# Reshaping a nanobody against an ACT domain protein

The starting design is a nanobody that sits across the β-strands of an ACT domain-containing protein from Acidihalobacter. Its CDR1 lies against target Thr71 and Leu73, CDR2 meets the stretch from target Leu64 to Thr71, and CDR3 reaches target Gln6, His34, Arg41 and His45. All structures and outcomes here come from computer prediction, not from laboratory measurement.

Target: MNHELQIIARPQTGALERILRTLRVRGFEVQRMHADFDTARERFHLGVWLQGERAPDVLERQLLRLAEVETVLAVHASTRSAAV

Starting nanobody: QVQLQESGGGLVQAGGSLRLSCAASRSTSRIAAMNWYRQPPGMQRELVATIYRSDKTDYADSVKGRFTISRDRARNTVYLQMNSLKPEDTGVYYCNAERLGRRVGETYNYWGQGTQVTVSS

Folding the sequences together gives this model.
């Protein structure tokens, strides 16, 4: 199963490593990653494409437990409906 | 498209309180942060407070301890509670939504029309 997350985080030392560790500990494998730094806001914008067997909703909760993570948005390819 | 409407501004004596509201019409599904800005007379617009999608918050140093940003998700409304108001808090207050684009790093900003706050001595 493939999943896409967009993550906004503060650029604290070790933040990227903690994000990636969280993904791996939860059984997701990073297939592609894109990072961009918003200089006006001093924030990392991180896009990750993941492969894993588990539902990604637990990832959002676990990533938000990191103090530096401000926003997590799951982006689905299309047809899997997310209940509103 | 996100449409924002501010309300709650007015004239208040120094030391008083006001509560601003920002109602969003339309979906907020990709909004990363909601902000309050203010523009004092003859000055540039400045960031006052932020509430992120996670409900974490940030404040400008000049308003810490006096202002509180909050959100009612059921009403799609963000609030700014302003206590211990000072004449230097006078200005037009704007609500702003930061919406994520499809590409990483791509963001769009939506602005309300603004609401006037005047603090008299």
């Amino acid at each position: 199963m493939n999943h896409e997350l967009q993550i906004i985080a503060r650029p604290q030392t070790g933040a990227l490593e903690r994000i990636l560790r969280t993904l791996r500990v939860r059984g997701f494998e990073v297939q592609r990653m894109h990072a961009d730094f918003d200089t006006a806001r001093e924030r990392f914008h991180l896009g990750v494409w993941l492969q894993g067997e588990r539902a990604p909703d637990v990832l959002e909760r676990q990533l938000l437990r990191l103090a530096e993570v401000e926003t997590v948005l799951a982006v689905h390819a299309s047809t899997r409906s997310a209940a509103v | 498209q996100v449409q924002l409407q501010e309300s709650g501004g007015g004239l208040v004596q120094a030391g008083g309180s006001l509560r601003l509201s920002c109602a969003a019409s339309r979906s907020t599904s990709r909004i990363a942060a909601m902000n309050w800005y203010r523009q004092p007379p003859g000055m540039q617009r400045e960031l006052v407070a932020t509430i992120y999608r996670s409900d974490k918050t940030d404040y400008a140093d000049s308003v810490k301890g006096r202002f509180t940003i909050s959100r009612d998700r059921a009403r799609n409304t963000v609030y700014l509670q302003m206590n211990s108001l000072k004449p230097e808090d006078t200005g037009v207050y704007y609500c702003n939504a930061e919406r994520l684009g499809r590409r990483v790093g791509e963001t769009y900003n939506y602005w309300g029309q603004g609401t006037q706050v005047t603090v008299s001595s």

Residues are numbered sequentially along each chain, not by an antibody scheme. Every substitution is in the nanobody, and each mutant is built on, and compared with, the best design so far.

## Tyr52Asn, Arg53Pro and Ser54Trp

Q: What do Tyr52Asn, Arg53Pro and Ser54Trp do in CDR2?

A: The calculation strongly disfavors them and finds no reliable placement. Originally, Tyr52 hydrogen-bonds to target Arg43, Arg53 rests against target Thr71, and Ser54 hydrogen-bonds to the backbone of target Glu70. Disturbing any of these could be responsible.

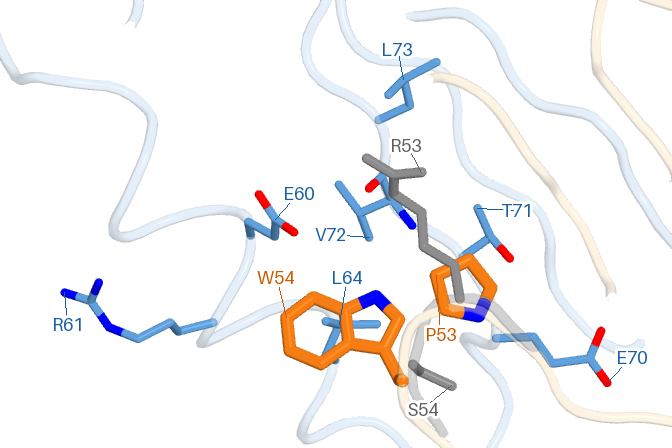
Ser54Trp and Arg53Pro overlaid on the earlier pose near target Leu64, Glu70 and Thr71, with old side chains gray, new ones orange and target residues blue. In every panel, a dashed line is a polar contact in that particular model; the text goes by what most predictions agree on, which may be fewer bonds.

## Tyr52Leu, Arg102Tyr and Val104Ala

Q: How do Tyr52Leu, Arg102Tyr and Val104Ala fare?

A: This mutant is a far poorer predicted binder, and its position is uncertain. Leucine lacks the hydroxyl that Tyr52 offers target Arg43. In CDR3, Arg102 had a backbone hydrogen bond to target Gln6, and Val104 lay against target His34, His45 and Leu46.

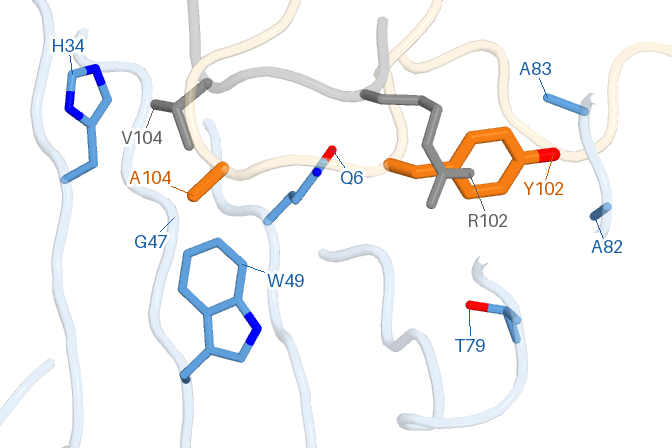
Val104Ala and Arg102Tyr with target Gln6, His34 and Trp49.

## Tyr52Leu, Lys56Asp and Gly105Thr

Q: What if Tyr52Leu comes with Lys56Asp and Gly105Thr?

A: By the model, binding is much less likely, and no clear arrangement emerges. Lys56 in CDR2 had hydrogen-bonded to the backbone of target Leu64, Leu66 and Val69. Backbone carbonyls suit lysine's positive tip and would repel aspartate, a plausible contributor.

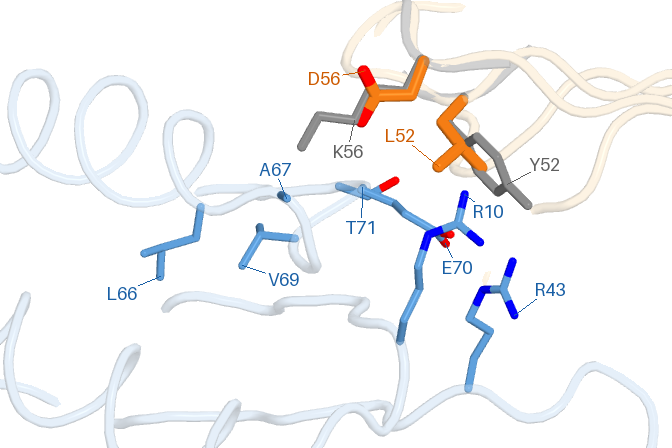
Tyr52Leu and Lys56Asp overlaid on the earlier pose near target Arg43, Leu66 and Val69.

## Ser54Leu, Glu98Gly and Gly101Asp

Q: What follows from Ser54Leu, Glu98Gly and Gly101Asp?

A: The set is computed to be very unfavorable, leaving the complex ill defined. It removes the Ser54 hydroxyl and the salt bridge from CDR3's Glu98 to target Arg41. It also alters Gly101, whose backbone hydrogen-bonded to target Gln6.

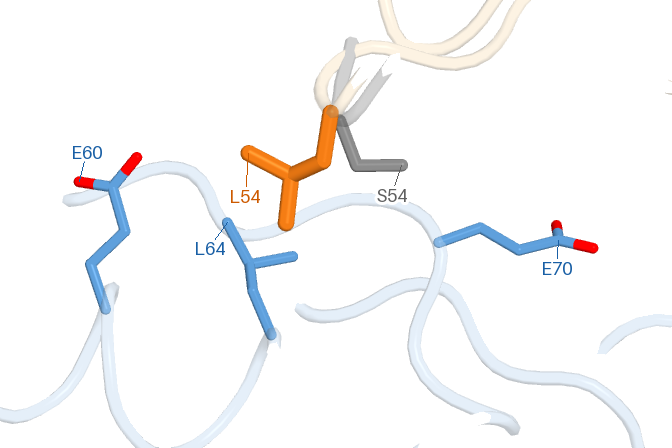
Ser54Leu overlaid on the earlier pose near target Glu60, Leu64 and Glu70.

## Ile31Val, Ala32Gly and Val104Gly

Q: What happens with Ile31Val, Ala32Gly and Val104Gly?

A: The mutant is a better predicted binder, and all three carry forward. In CDR1, position 31 still makes no lasting contact, and Gly32 keeps the backbone hydrogen bond to target Thr71 without alanine's packing. Gly104 only grazes the target where valine pressed against it.

Elsewhere, Tyr52 gains contact with target Ile8, Lys56 with target Glu70, and the Arg53 backbone hydrogen-bonds to target Thr71, though Gly101 loses its bond to target Gln6. Smaller residues may let CDR2 settle closer, but none can be credited alone.

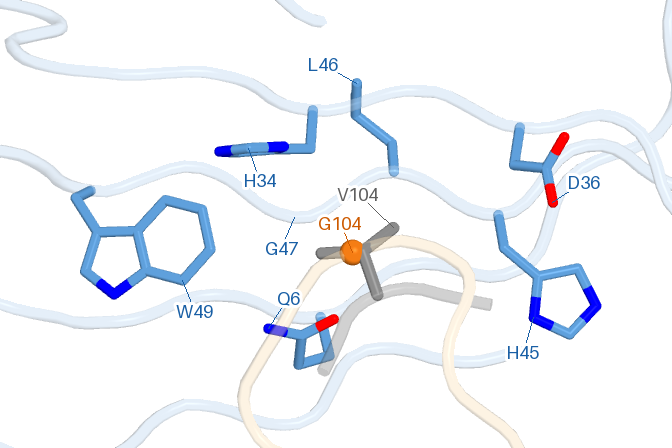
Val104Gly with target His34, His45, Leu46 and Trp49.

## Gly101Asp

Q: What does Gly101Asp do by itself?

A: It is predicted to diminish binding sharply. Both glycine and aspartate only brush target Glu4 and Gln6, while the nanobody's Asn109 loses a hydrogen bond to target Arg41. The local contacts explain little, so perhaps CDR3 needs glycine's flexibility here.

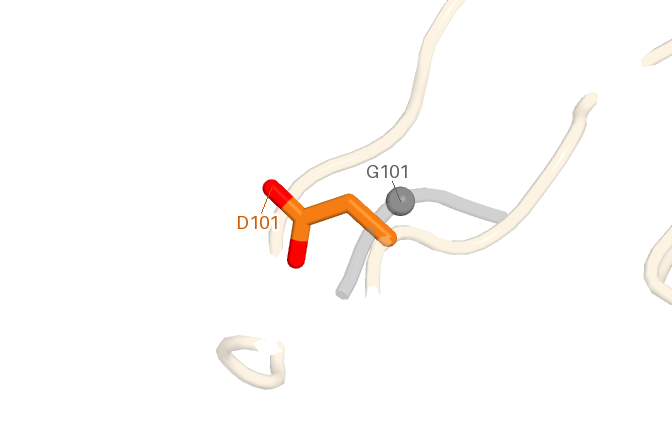
Gly101Asp, with no target residue close enough to draw.

## Asp58Ala

Q: How does Asp58Ala in CDR2 turn out?

A: The calculation favors it, and it joins the best design so far. Aspartate formed a salt bridge with target Arg43, which alanine hardly reaches, and a backbone-to-backbone hydrogen bond between Ser54 and target Glu70 also disappears. These losses do not explain the gain. Possibly the salt bridge never repaid the cost of stripping water from the aspartate.

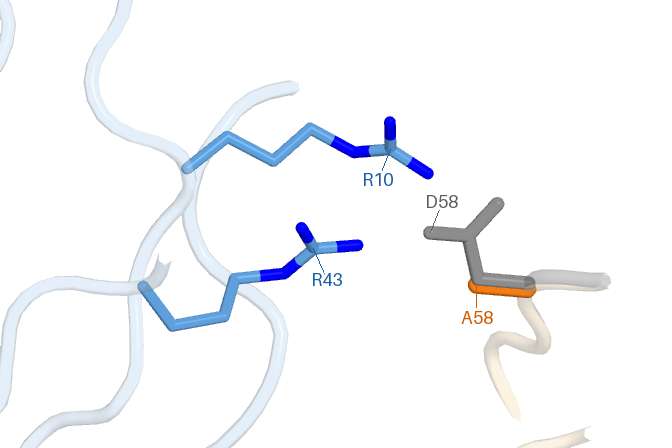
Asp58Ala with target Arg10 and Arg43.

## Arg30Ser, Tyr52Leu and Gly104Leu

Q: Where do Arg30Ser, Tyr52Leu and Gly104Leu lead?

A: They give a much poorer predicted binder that the model cannot place reliably. Serine is too short and neutral to replace CDR1's Arg30, which paired with target Glu4 and lay against target Leu73. Leu52 cannot reproduce tyrosine's hydrogen bonds to target Arg43 and Glu70.

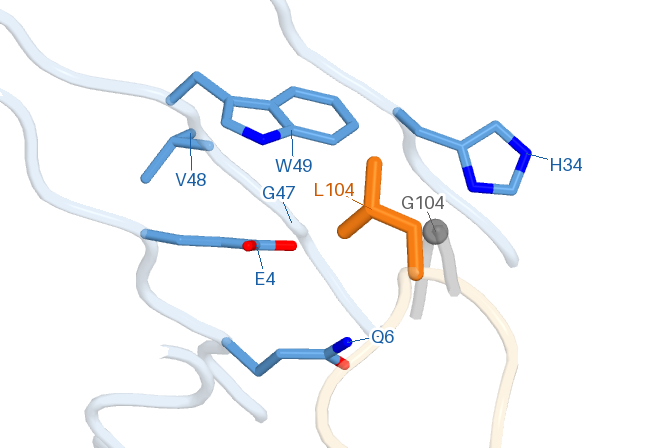
Gly104Leu with target Gln6, His34 and Trp49.

## Tyr52Ser, Ser54Ile and Gly104Arg

Q: What about Tyr52Ser, Ser54Ile and Gly104Arg?

A: Together they are heavily disfavored by the calculation, with no dependable docking. The mutant gives up the ring that covered target Ile8 and the small polar side chain beside target Glu70. It also adds bulk where the Gly104 backbone hydrogen-bonded to target His34.

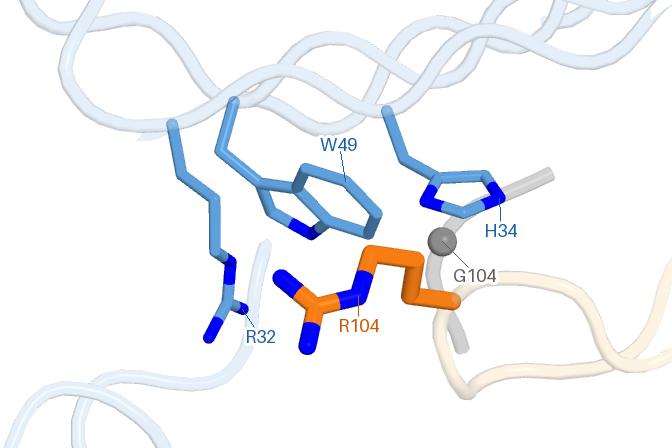
Gly104Arg overlaid on the earlier pose near target Arg32, His34 and Trp49.

## Tyr52Asn, Thr107Gln and Asn109Asp

Q: How does the design respond to Tyr52Asn, Thr107Gln and Asn109Asp?

A: It becomes far less likely to bind, by the model, and its new contacts are uncertain. Besides losing the Tyr52 ring, it changes CDR3 hydrogen-bonding partners: Thr107 for target His45 and Asn109 for target Arg41. Aspartate might seem to suit arginine, but its own effect cannot be separated.

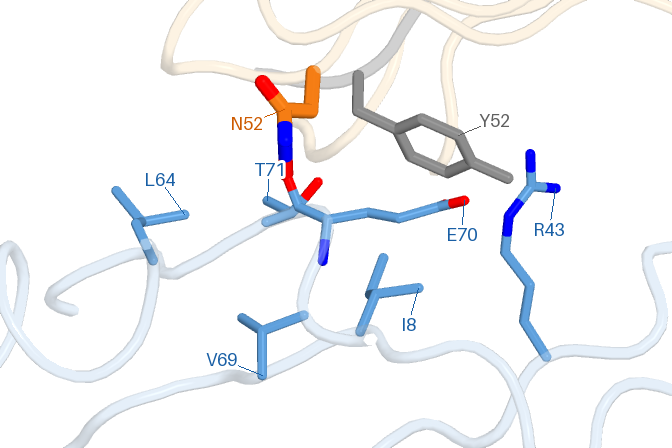
Tyr52Asn with target Ile8, Arg43 and Glu70.

## Arg30His, Asn35Lys and Lys56His

Q: What comes of Arg30His, Asn35Lys and Lys56His?

A: They are predicted to diminish binding greatly, and no convincing complex forms. Histidine, shorter and mostly neutral, probably substitutes poorly for Arg30 at target Glu4 and for Lys56 along the target backbone. Lys35 could also bring positive charge near target Arg41.

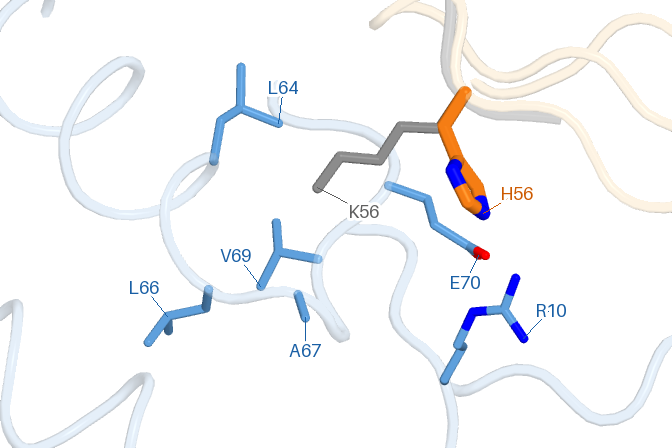
Lys56His overlaid on the earlier pose near target Leu64, Leu66 and Val69.

## Gly101Tyr

Q: What is the effect of Gly101Tyr?

A: It is computed to be highly unfavorable. Glycine only skimmed target Glu4 and Gln6, yet tyrosine leaves the whole binding mode in doubt. Since aspartate also fares badly, loop shape or space seems a likelier cause than charge.

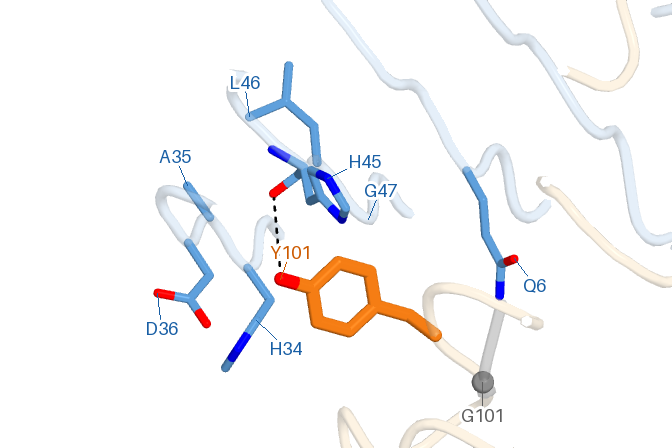
Gly101Tyr with target Gln6, His34 and His45.

## Gly32Thr, Gly101Lys and Thr107Ser

Q: How do Gly32Thr, Gly101Lys and Thr107Ser compare?

A: The result is a far poorer predicted binder with no settled orientation. Thr32 adds a branch where the backbone met target Thr71, and Ser107 has less surface to offer target His45. Replacing Gly101 might be enough to account for the drop.

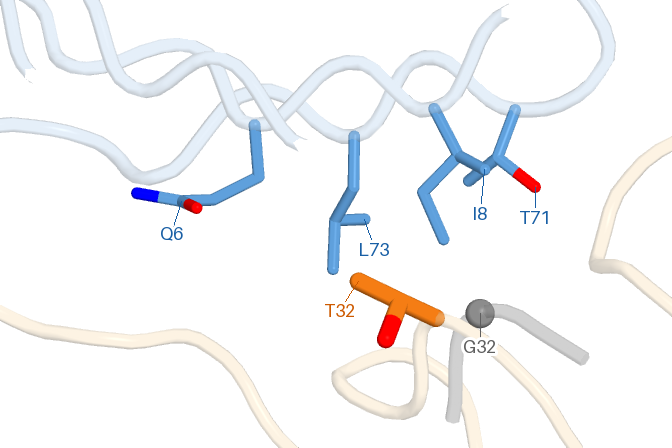
Gly32Thr with target Gln6, Ile8, Thr71 and Leu73.

## Thr57Ser, Glu98Gln and Gly105Ala

Q: What do Thr57Ser, Glu98Gln and Gly105Ala change?

A: The calculation strongly disfavors this mutant. Gln98 hydrogen-bonds to target Asp38, where glutamate faced a like charge, but gives up the salt bridge to target Arg41. Position 57 loses a faint contact with target Arg10.

Ala105 presses against target His34 through Asp36 and His45, while hydrogen bonds vanish from Tyr52, Lys56 and Gly104 to target Glu70, Leu66 and His34, respectively. The extra packing apparently does not offset the lost polar contacts.

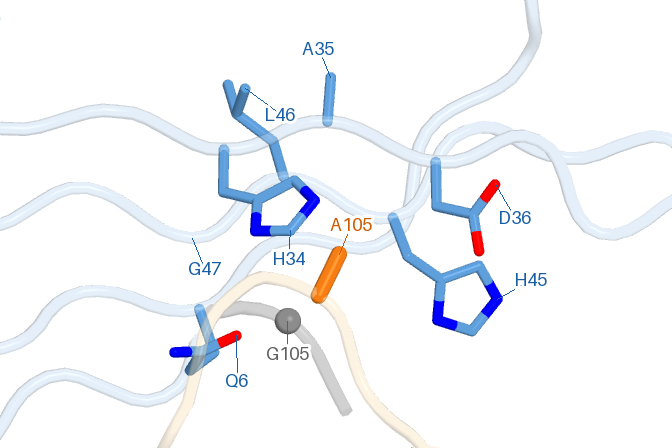
Gly105Ala with target His34, Ala35, Asp36 and His45.

## Asn35Phe

Q: How does Asn35Phe, at the end of CDR1, fare?

A: By the model, the mutant is much less likely to bind. Phenylalanine leans on target Arg41, which asparagine scarcely met. The nanobody's Glu98 loses its own packing against that arginine and gains a salt bridge to target Arg43, suggesting that the ring crowds a polar cluster.

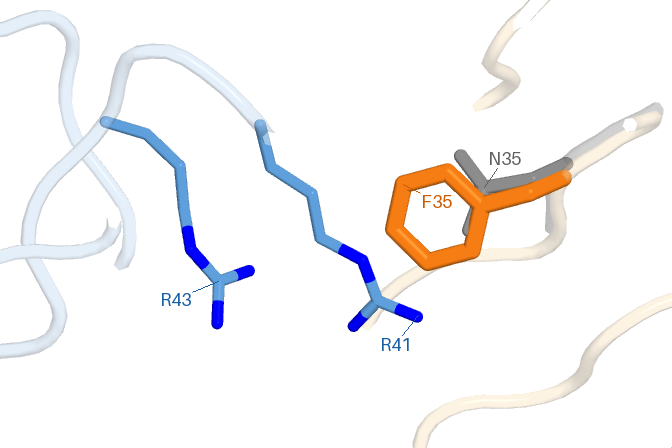
Asn35Phe with target Arg41 and Arg43.

## Gly104Lys

Q: What happens with Gly104Lys?

A: It is predicted to diminish binding substantially. Lysine keeps the backbone hydrogen bond to target His34 and adds packing there, but Arg30 loses its salt bridge to target Glu4. A larger residue here may shift how the nanobody sits.

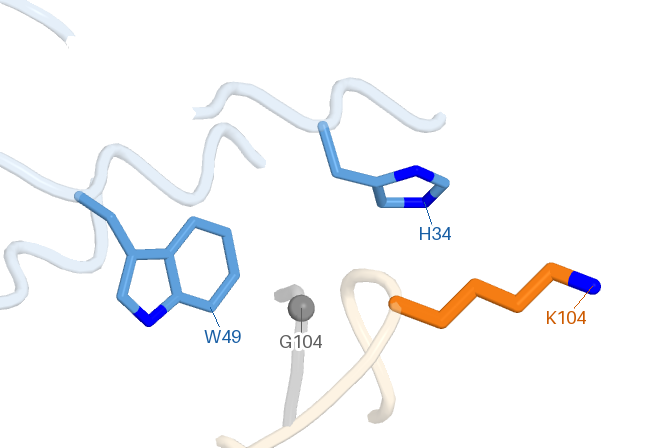
Gly104Lys with target His34 and Trp49.

## Ala33Arg, Asn35Thr and Leu100Val

Q: What results from Ala33Arg, Asn35Thr and Leu100Val?

A: The combination is computed to be very unfavorable, with no trustworthy placement. Leu100 in CDR3 spanned target Gln6, Ile8 and Leu73, which valine may be too short to do. Arg33 also adds bulk and charge where alanine lightly met the hydrophobic target Ile8.

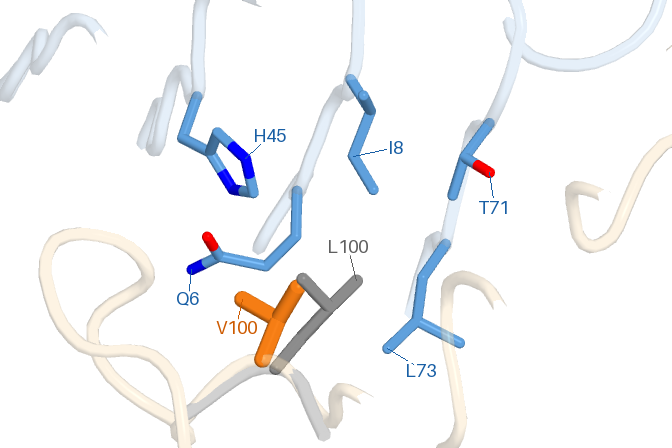
Leu100Val overlaid on the earlier pose near target Gln6, Ile8 and Leu73.

## What this target wants

The best design overall carries Ile31Val, Ala32Gly, Asp58Ala and Val104Gly. It is a far better predicted binder than the start, although confidence in its modelled interface is only moderate.

Final nanobody: QVQLQESGGGLVQAGGSLRLSCAASRSTSRVGAMNWYRQPPGMQRELVATIYRSDKTAYADSVKGRFTISRDRARNTVYLQMNSLKPEDTGVYYCNAERLGRRGGETYNYWGQGTQVTVSS

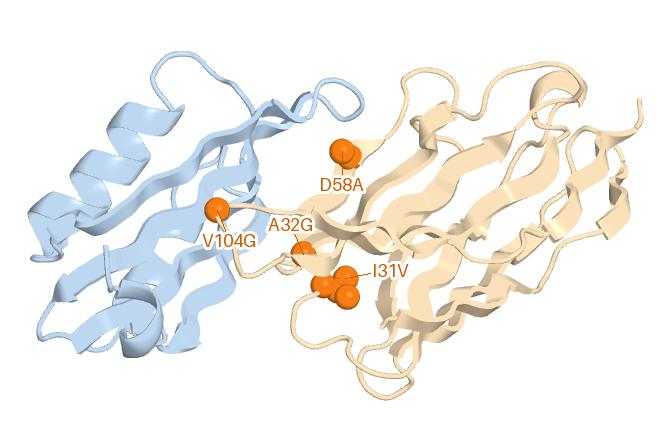
The final complex, with the target pale blue, the nanobody pale orange and side chains that differ from the start as orange spheres.

The predictions favor a hydrophobic center surrounded by polar contacts. In CDR2, Tyr52 supplies a ring for target Ile8 and hydrogen bonds to target Arg43 and Glu70, while small, polar Ser54 and long, positive Lys56 engage the target backbone. Leu100 covers target Ile8 and Leu73. Arg30 and Arg102 complement target Glu4, Thr107 hydrogen-bonds to target His45, and acidic Glu98 holds target Arg41 along with Tyr37, Asn96 and Asn109. These roles are inferred from modelled contacts and combined substitutions, since none of these positions is changed alone.

The predictions also favor small residues at several nanobody positions: glycine at 101 and 104, alanine at 58 and, less certainly, glycine at 32. They argue against adding bulk or charge at those CDR3 glycines, putting an aromatic ring at 35, or trading the polar network for extra packing.